The target was ribose-5-phosphate isomerase B from the Bacteroidota/Chlorobiota group.

Target sequence: MKRKIAIAADHAGYEYKEIVKNFLSEKFDVQDFGTFSTNSVDYPDFVHPAATSVENGENELGILICGSGNGVQITANKHQKIRCALCWMPEIAVLARQHNDANMISMPARFISKEVAIEIAEKFLSTDFEGGRHQNRVDKIAVC

Starting nanobody, numbered sequentially along its chain: EVQLVESGGGLVQAGGSLRLSCVASGITISDNFMAWYRQPPGNERDWVATIYKSVLAYADSVKGRFTVSRDNAKNTLYLQMNSLEPEDTATYYCWDLNNRIWGQGTLVTVSS

Backbone model:
Amino acid sequence: MKRKIAIAADHAGYEYKEIVKNFLSEKFDVQDFGTFSTNSVDYPDFVHPAATSVENGENELGILICGSGNGVQITANKHQKIRCALCWMPEIAVLARQHNDANMISMPARFISKEVAIEIAEKFLSTDFEGGRHQNRVDKIAVC
Amino acid sequence: EVQLVESGGGLVQAGGSLRLSCVASGITISDNFMAWYRQPPGNERDWVATIYKSVLAYADSVKGRFTVSRDNAKNTLYLQMNSLEPEDTATYYCWDLNNRIWGQGTLVTVSS
């Protein structure tokens, strides 16, 4: 069974979402929470269902895309079990997994190339959490 | 075979109401990510409403007027549309993310 991955974007991230989804679909079962066009939408309406699916374990990890990556990251991080890291280069995605046990990432479509977006997604999904002392810090992130 | 069939569309005057149904066959939809989209004539599909477990969300243009719900016993997704406006004229589609299937659509025409 392919690993299940959530993906979502607003209108600004729509094209990047489609490209990343298509690239990942050979190896992953990519669950696309929308949006499905370039028509203007409010990003929380797509982020919340995607984040909920990762939080409850239906999807293992999640990828969120908007113009700057900030709004989708902020929204996802309102979920107590979500650790969403803003990633604009592949090395940040590796560290988000290795050190911070990020279970979601956000990407800034307006500030990275499509090729960089694919590489970020690939590194995020192929990198494991290191555990150990990093676990102690991760356990203190949530306020409840 | 998994199939979604929308119904309940038709011609209605502005200010009126309609209830759309999306009946699922070959699956149980009770916990699935389900959404309504609409496609106005000559335009792309627009997101309307989503239901996923307890999460409900609505496009700003329909908030307060439209309600999405599901009836697990009937394996059916609903869209209650109140206070309809001519801008609501579109073909309405249901979407099941878990099975990656669209319905065939039901036409809603709102006359002024």

All structures and outcomes here were computed, with nothing measured in a laboratory.

## Step 1: V55M

V55M, in the binder's CDR2, was computed to be unfavorable. Methionine is longer and more flexible than valine, but neither version could be placed on the target with confidence, so contacts could not explain the difference. The starting design remained the parent sequence.

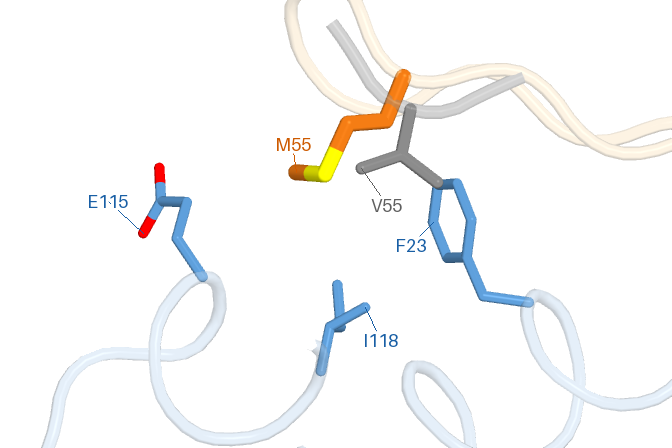
V55M, with the old binder laid onto the new pose, showing the old side chain in gray, the new one in orange, and target Phe23, Glu115 and Ile118 in blue. The close-ups each come from a single predicted structure, whose polar contacts are dashed; the discussion ignores those that don't recur across predictions.

## Step 2: Y52R+K53T

The CDR2 pair Y52R+K53T also came out as unfavorable. It removed an aromatic ring and moved a positive charge one position along the loop. With no reliable pose before or after, the cause stayed unknown, and the pair was dropped.

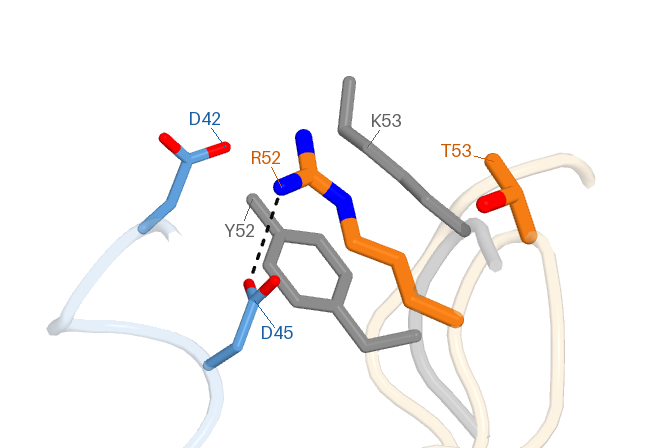
Y52R+K53T near target Asp42 and Asp45, with the old binder laid onto the new pose.

## Step 3: Y52Q+K53Y

For Y52Q+K53Y, the computed effect was unfavorable. Here the ring moved along the loop and the charge disappeared. The pose was again too uncertain to interpret, and neither replacement could be blamed individually.

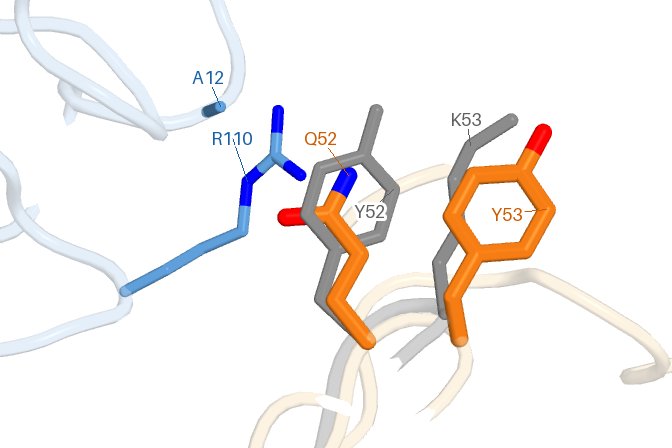
Y52Q+K53Y near target Ala12 and Arg110, with the old binder laid onto the new pose.

## Step 4: V55W

V55W was computed to be strongly favorable and gave the new parent sequence. Where there had been no dependable pose, the binder's Trp55 now lay against target His48, Pro49 and His79 and formed a hydrogen bond with target Thr52.

Tryptophan offers a broad, flat face that suits proline and histidine rings, along with an NH that can donate a hydrogen bond. That combination probably anchored CDR2 on the helix carrying His48, Pro49 and Thr52. Methionine, though also sizable and hydrophobic, has neither feature.

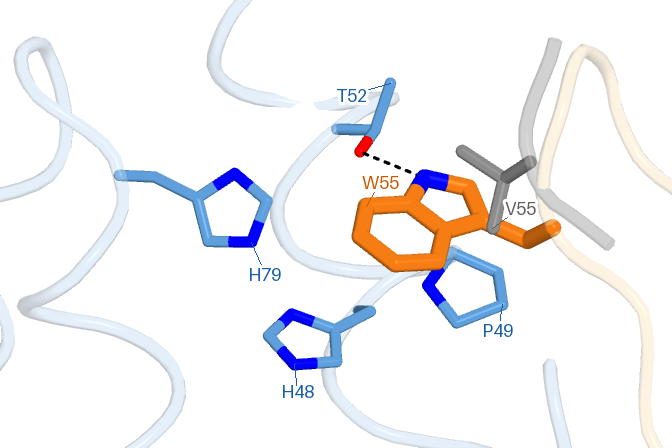
V55W with target His48, Pro49, Thr52 and His79.

## Step 5: R100L

In CDR3, R100L proved strongly unfavorable in the calculation. The binder's Arg100 had made a salt bridge with target Asp29 and a hydrogen bond to the backbone of target Val30, both on a strand. Leucine's side chain can make neither, which may be why the model no longer settled on a pose. Arg100 was kept.

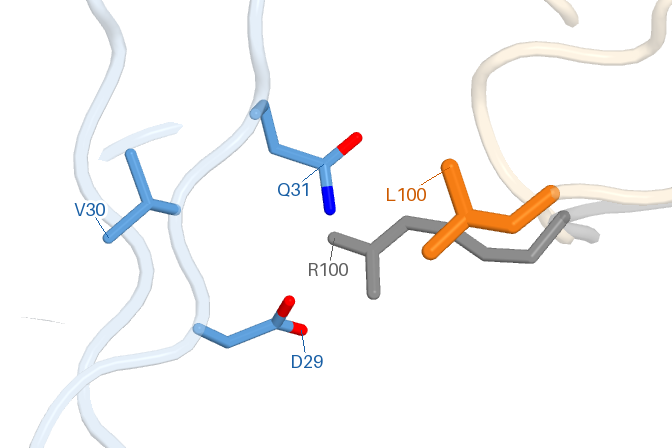
R100L beside target Asp29, Val30 and Gln31, with the variant laid onto the earlier design's pose.

## Step 6: R100D

R100D was likewise computed to be very unfavorable, and left the pose uncertain. Aspartate is polar, but it is too short to reproduce arginine's reach and carries the same charge as target Asp29. Together with the leucine result, this suggested a need for a long, positively charged hydrogen-bond donor.

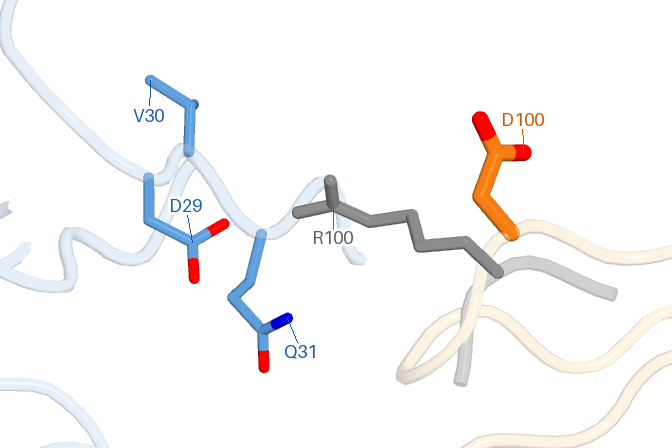
R100D with target Asp29, Val30 and Gln31.

## Step 7: F33Q

A large favorable effect was computed for F33Q in CDR1, and it joined Trp55 in the parent sequence. The binder's Phe33 had rested against target Phe33, Phe36 and Pro49. Of these, Gln33 kept only the contact with target Phe33, but it added a hydrogen bond to the backbone of target Asp32.

Contacts shifted elsewhere too. The binder's Ala57 moved from target Asp45 to Phe46, its Leu97 met target Phe36, and its Asn98 formed a hydrogen bond with target Gln31. Meanwhile, the binder's Tyr37 left target Phe36, and its Trp55 left target His79. A slimmer, polar side chain seemed to let the binder seat itself differently, so the benefit may have come from the whole rearrangement as well as the new backbone bond.

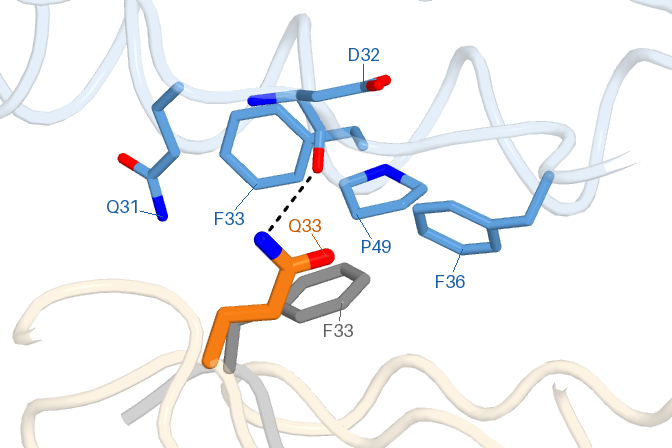
F33Q with target Gln31, Asp32, Phe33, Phe36 and Pro49.

## Step 8: Y52A

Y52A was computed to be highly unfavorable and was discarded. The binder's Tyr52 had nestled among target Phe33, Pro49, Thr52 and Ser53 while forming a hydrogen bond with target Glu58. Alanine removed both the ring and the hydroxyl, and the pose became unreliable. Tyrosine appeared to tie the helix to the neighboring loops.

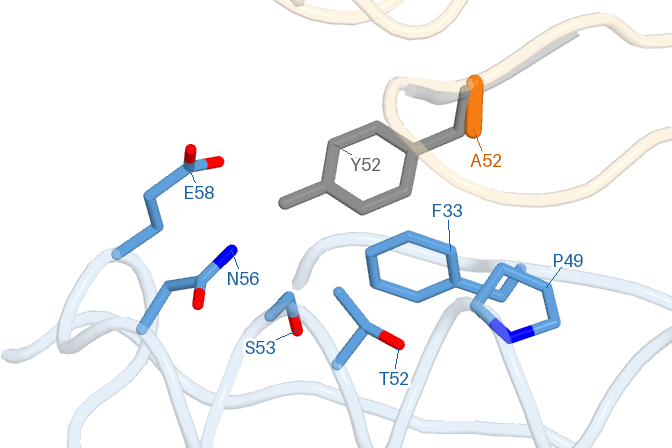
Y52A among target Phe33, Pro49, Thr52, Ser53, Asn56 and Glu58, with the variant laid onto the earlier design's pose.

## Step 9: W55V

Restoring the original residue with W55V had a strongly unfavorable computed effect. The binder's Trp55 had covered target His48, Pro49 and Thr52 and held its hydrogen bond to the threonine. With valine, no convincing pose remained, so Gln33 evidently could not compensate for losing the tryptophan.

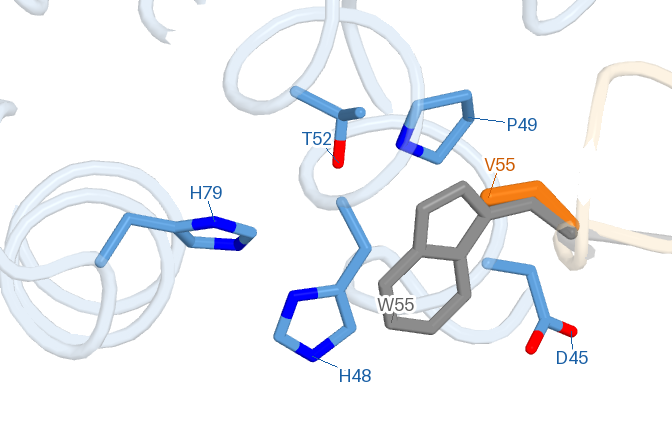
W55V near target Asp45, His48, Pro49, Thr52 and His79, with the variant laid onto the earlier design's pose.

## Step 10: Y52A+R100K

The combination Y52A+R100K was computed to be very unfavorable, with no trustworthy pose. It removed the tyrosine's packing and its bond to target Glu58, and altered the residue that engaged target Asp29 and Val30. Lysine preserves the positive charge but lacks arginine's flat array of hydrogen-bond donors. Since Y52A alone had already been very damaging, this step could not show whether lysine was tolerated.

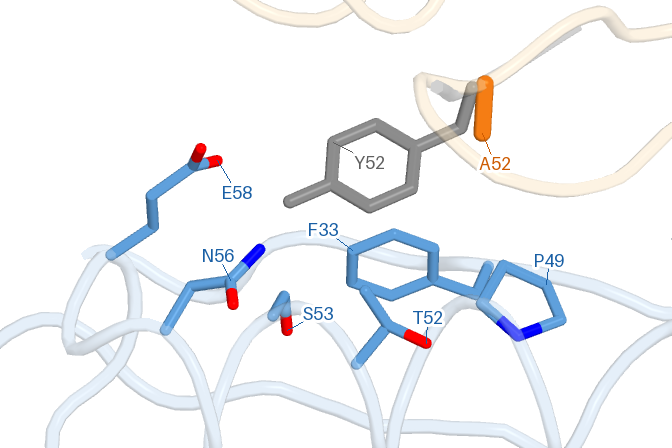
Y52A near target Phe33, Pro49, Thr52, Ser53, Asn56 and Glu58, with the variant laid onto the earlier design's pose.

## Step 11: W55S

W55S, too, was strongly unfavorable by computation, and the binder lost its defined placement. Serine can form hydrogen bonds, but it is far too small to cover target His48, Pro49 and Thr52 as tryptophan had. A polar group without the large ring was apparently insufficient.

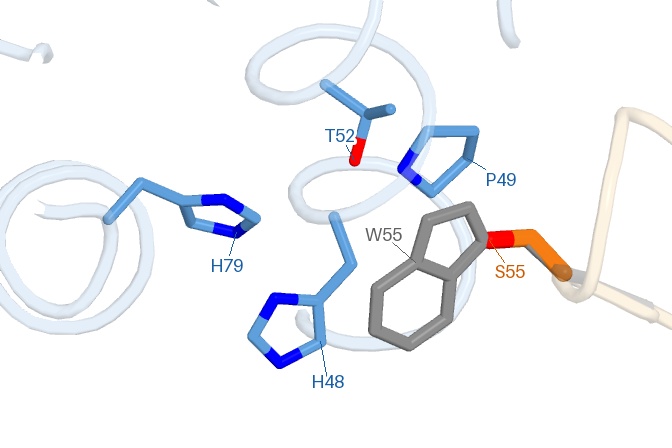
W55S near target His48, Pro49, Thr52 and His79, with the variant laid onto the earlier design's pose.

## Step 12: Y52S+L97P

Y52S+L97P was computed to be highly unfavorable and yielded only a doubtful pose. Serine kept a hydroxyl at binder position 52, without the ring that had met target Phe33 and Pro49 and extended toward Glu58. Proline replaced the CDR3 leucine that had touched target Phe36, and it also restricts the backbone. Either replacement, or both, could have been responsible.

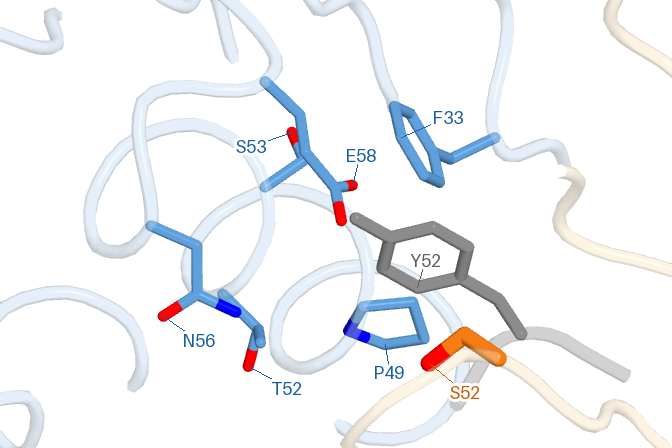
Y52S with target Phe33, Pro49, Thr52, Ser53, Asn56 and Glu58.

## Step 13: Q33W

For Q33W, the calculation gave a large unfavorable effect. The binder's Gln33 had bonded to the backbone of target Asp32 while touching target Phe33, whereas the tryptophan variant could not be positioned reliably. Both aromatic residues examined here had fared much worse than glutamine, suggesting limited room or a need for a flexible amide that could reach the backbone.

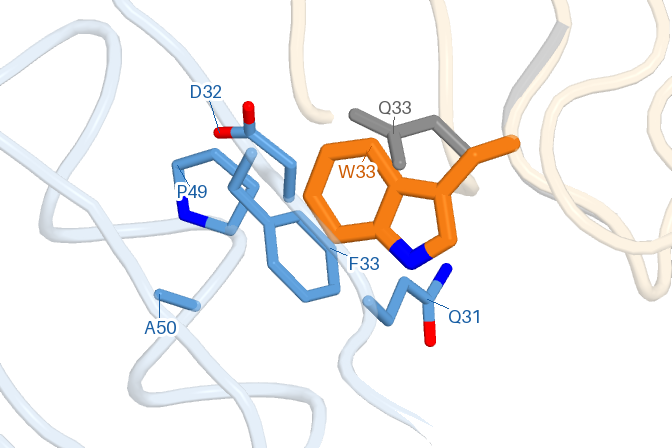
Q33W near target Gln31, Asp32, Phe33, Pro49 and Ala50, with the variant laid onto the earlier design's pose.

## Step 14: K53Y+L97F

K53Y+L97F was computed to be favorable, and both replacements entered the parent sequence. The binder's Lys53 had formed a salt bridge with target Glu58. Tyr53 instead lay against that glutamate and made hydrogen bonds with it and with target Asn56. In CDR3, Phe97 kept the leucine's contact with target Phe36, now as a pairing of aromatic rings. The binder's Gln33 also gained a hydrogen bond to target Gln31.

Either new ring could have improved the fit, and their contributions were not separated. K53Y had appeared in the unfavorable pair of step 3, but that design had lacked Tyr52, Trp55 and Gln33.

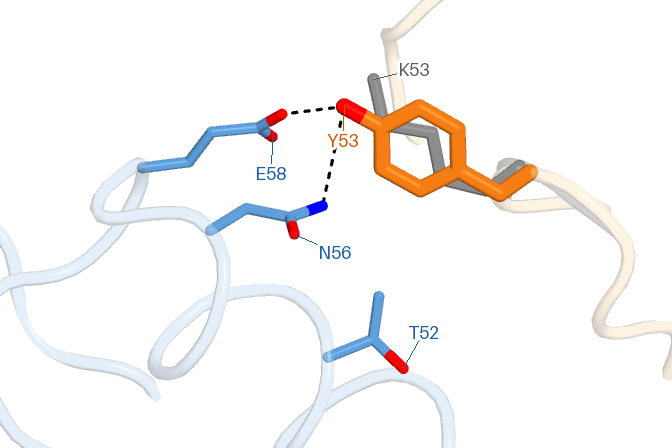
K53Y with target Thr52, Asn56 and Glu58.

## Step 15: Y52T

Y52T was computed to be strongly unfavorable, leaving the parent sequence unchanged and the variant without a clear pose. Threonine has a hydroxyl and a methyl group, but probably could not span target Phe33, Pro49, Thr52 and Ser53 or reach Glu58 as tyrosine had. Like the alanine result, this pointed to the importance of the full side chain.

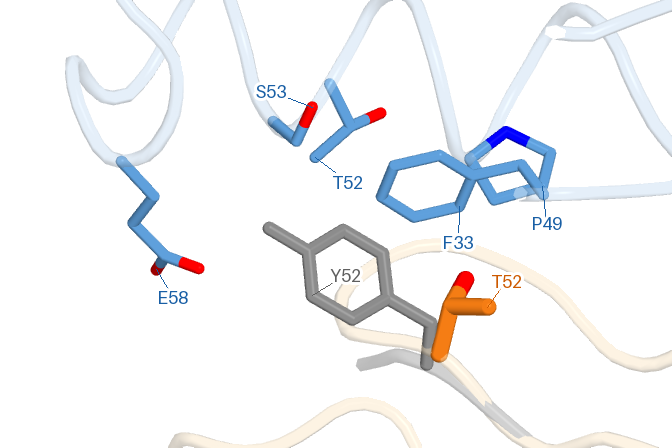
Y52T near target Phe33, Pro49, Thr52, Ser53 and Glu58, with the variant laid onto the earlier design's pose.

## The resulting design

The best design came from step 14 and carried F33Q+K53Y+V55W+L97F. It was computed to be far more favorable than the start and had a confidently predicted interface.

Final sequence: EVQLVESGGGLVQAGGSLRLSCVASGITISDNQMAWYRQPPGNERDWVATIYYSWLAYADSVKGRFTVSRDNAKNTLYLQMNSLEPEDTATYYCWDFNNRIWGQGTLVTVSS

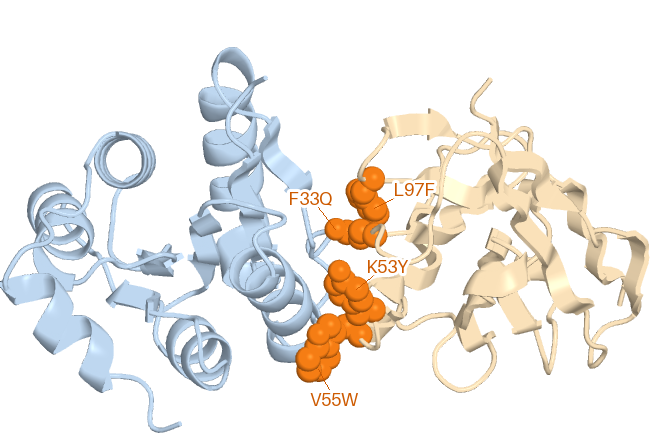
The whole final complex, with the target in pale blue, the binder in pale orange, and side chains that differ from the start as orange spheres.

## What the predictions favored

On the target's helix, the predictions favored large aromatic side chains able to form hydrogen bonds: binder Trp55 over His48, Pro49 and Thr52, and binder Tyr52 between that helix and Phe33, reaching Glu58. Along the strand they favored polar partners, with binder Gln33 engaging Gln31 and the Asp32 backbone, and binder Arg100 engaging Asp29 and the Val30 backbone.

The binder's Tyr53, at target Asn56 and Glu58, and its Phe97, at target Phe36, were supported only as a pair. Three other binder residues made contacts but were never varied: framework Trp47 with target Phe36 and Phe46, Ala57 with target Phe46, and Asn98 with target Gln31.

The predictions argued against smaller side chains at binder positions 52 and 55, bulky aromatics at 33, and hydrophobic or acidic replacements at 100.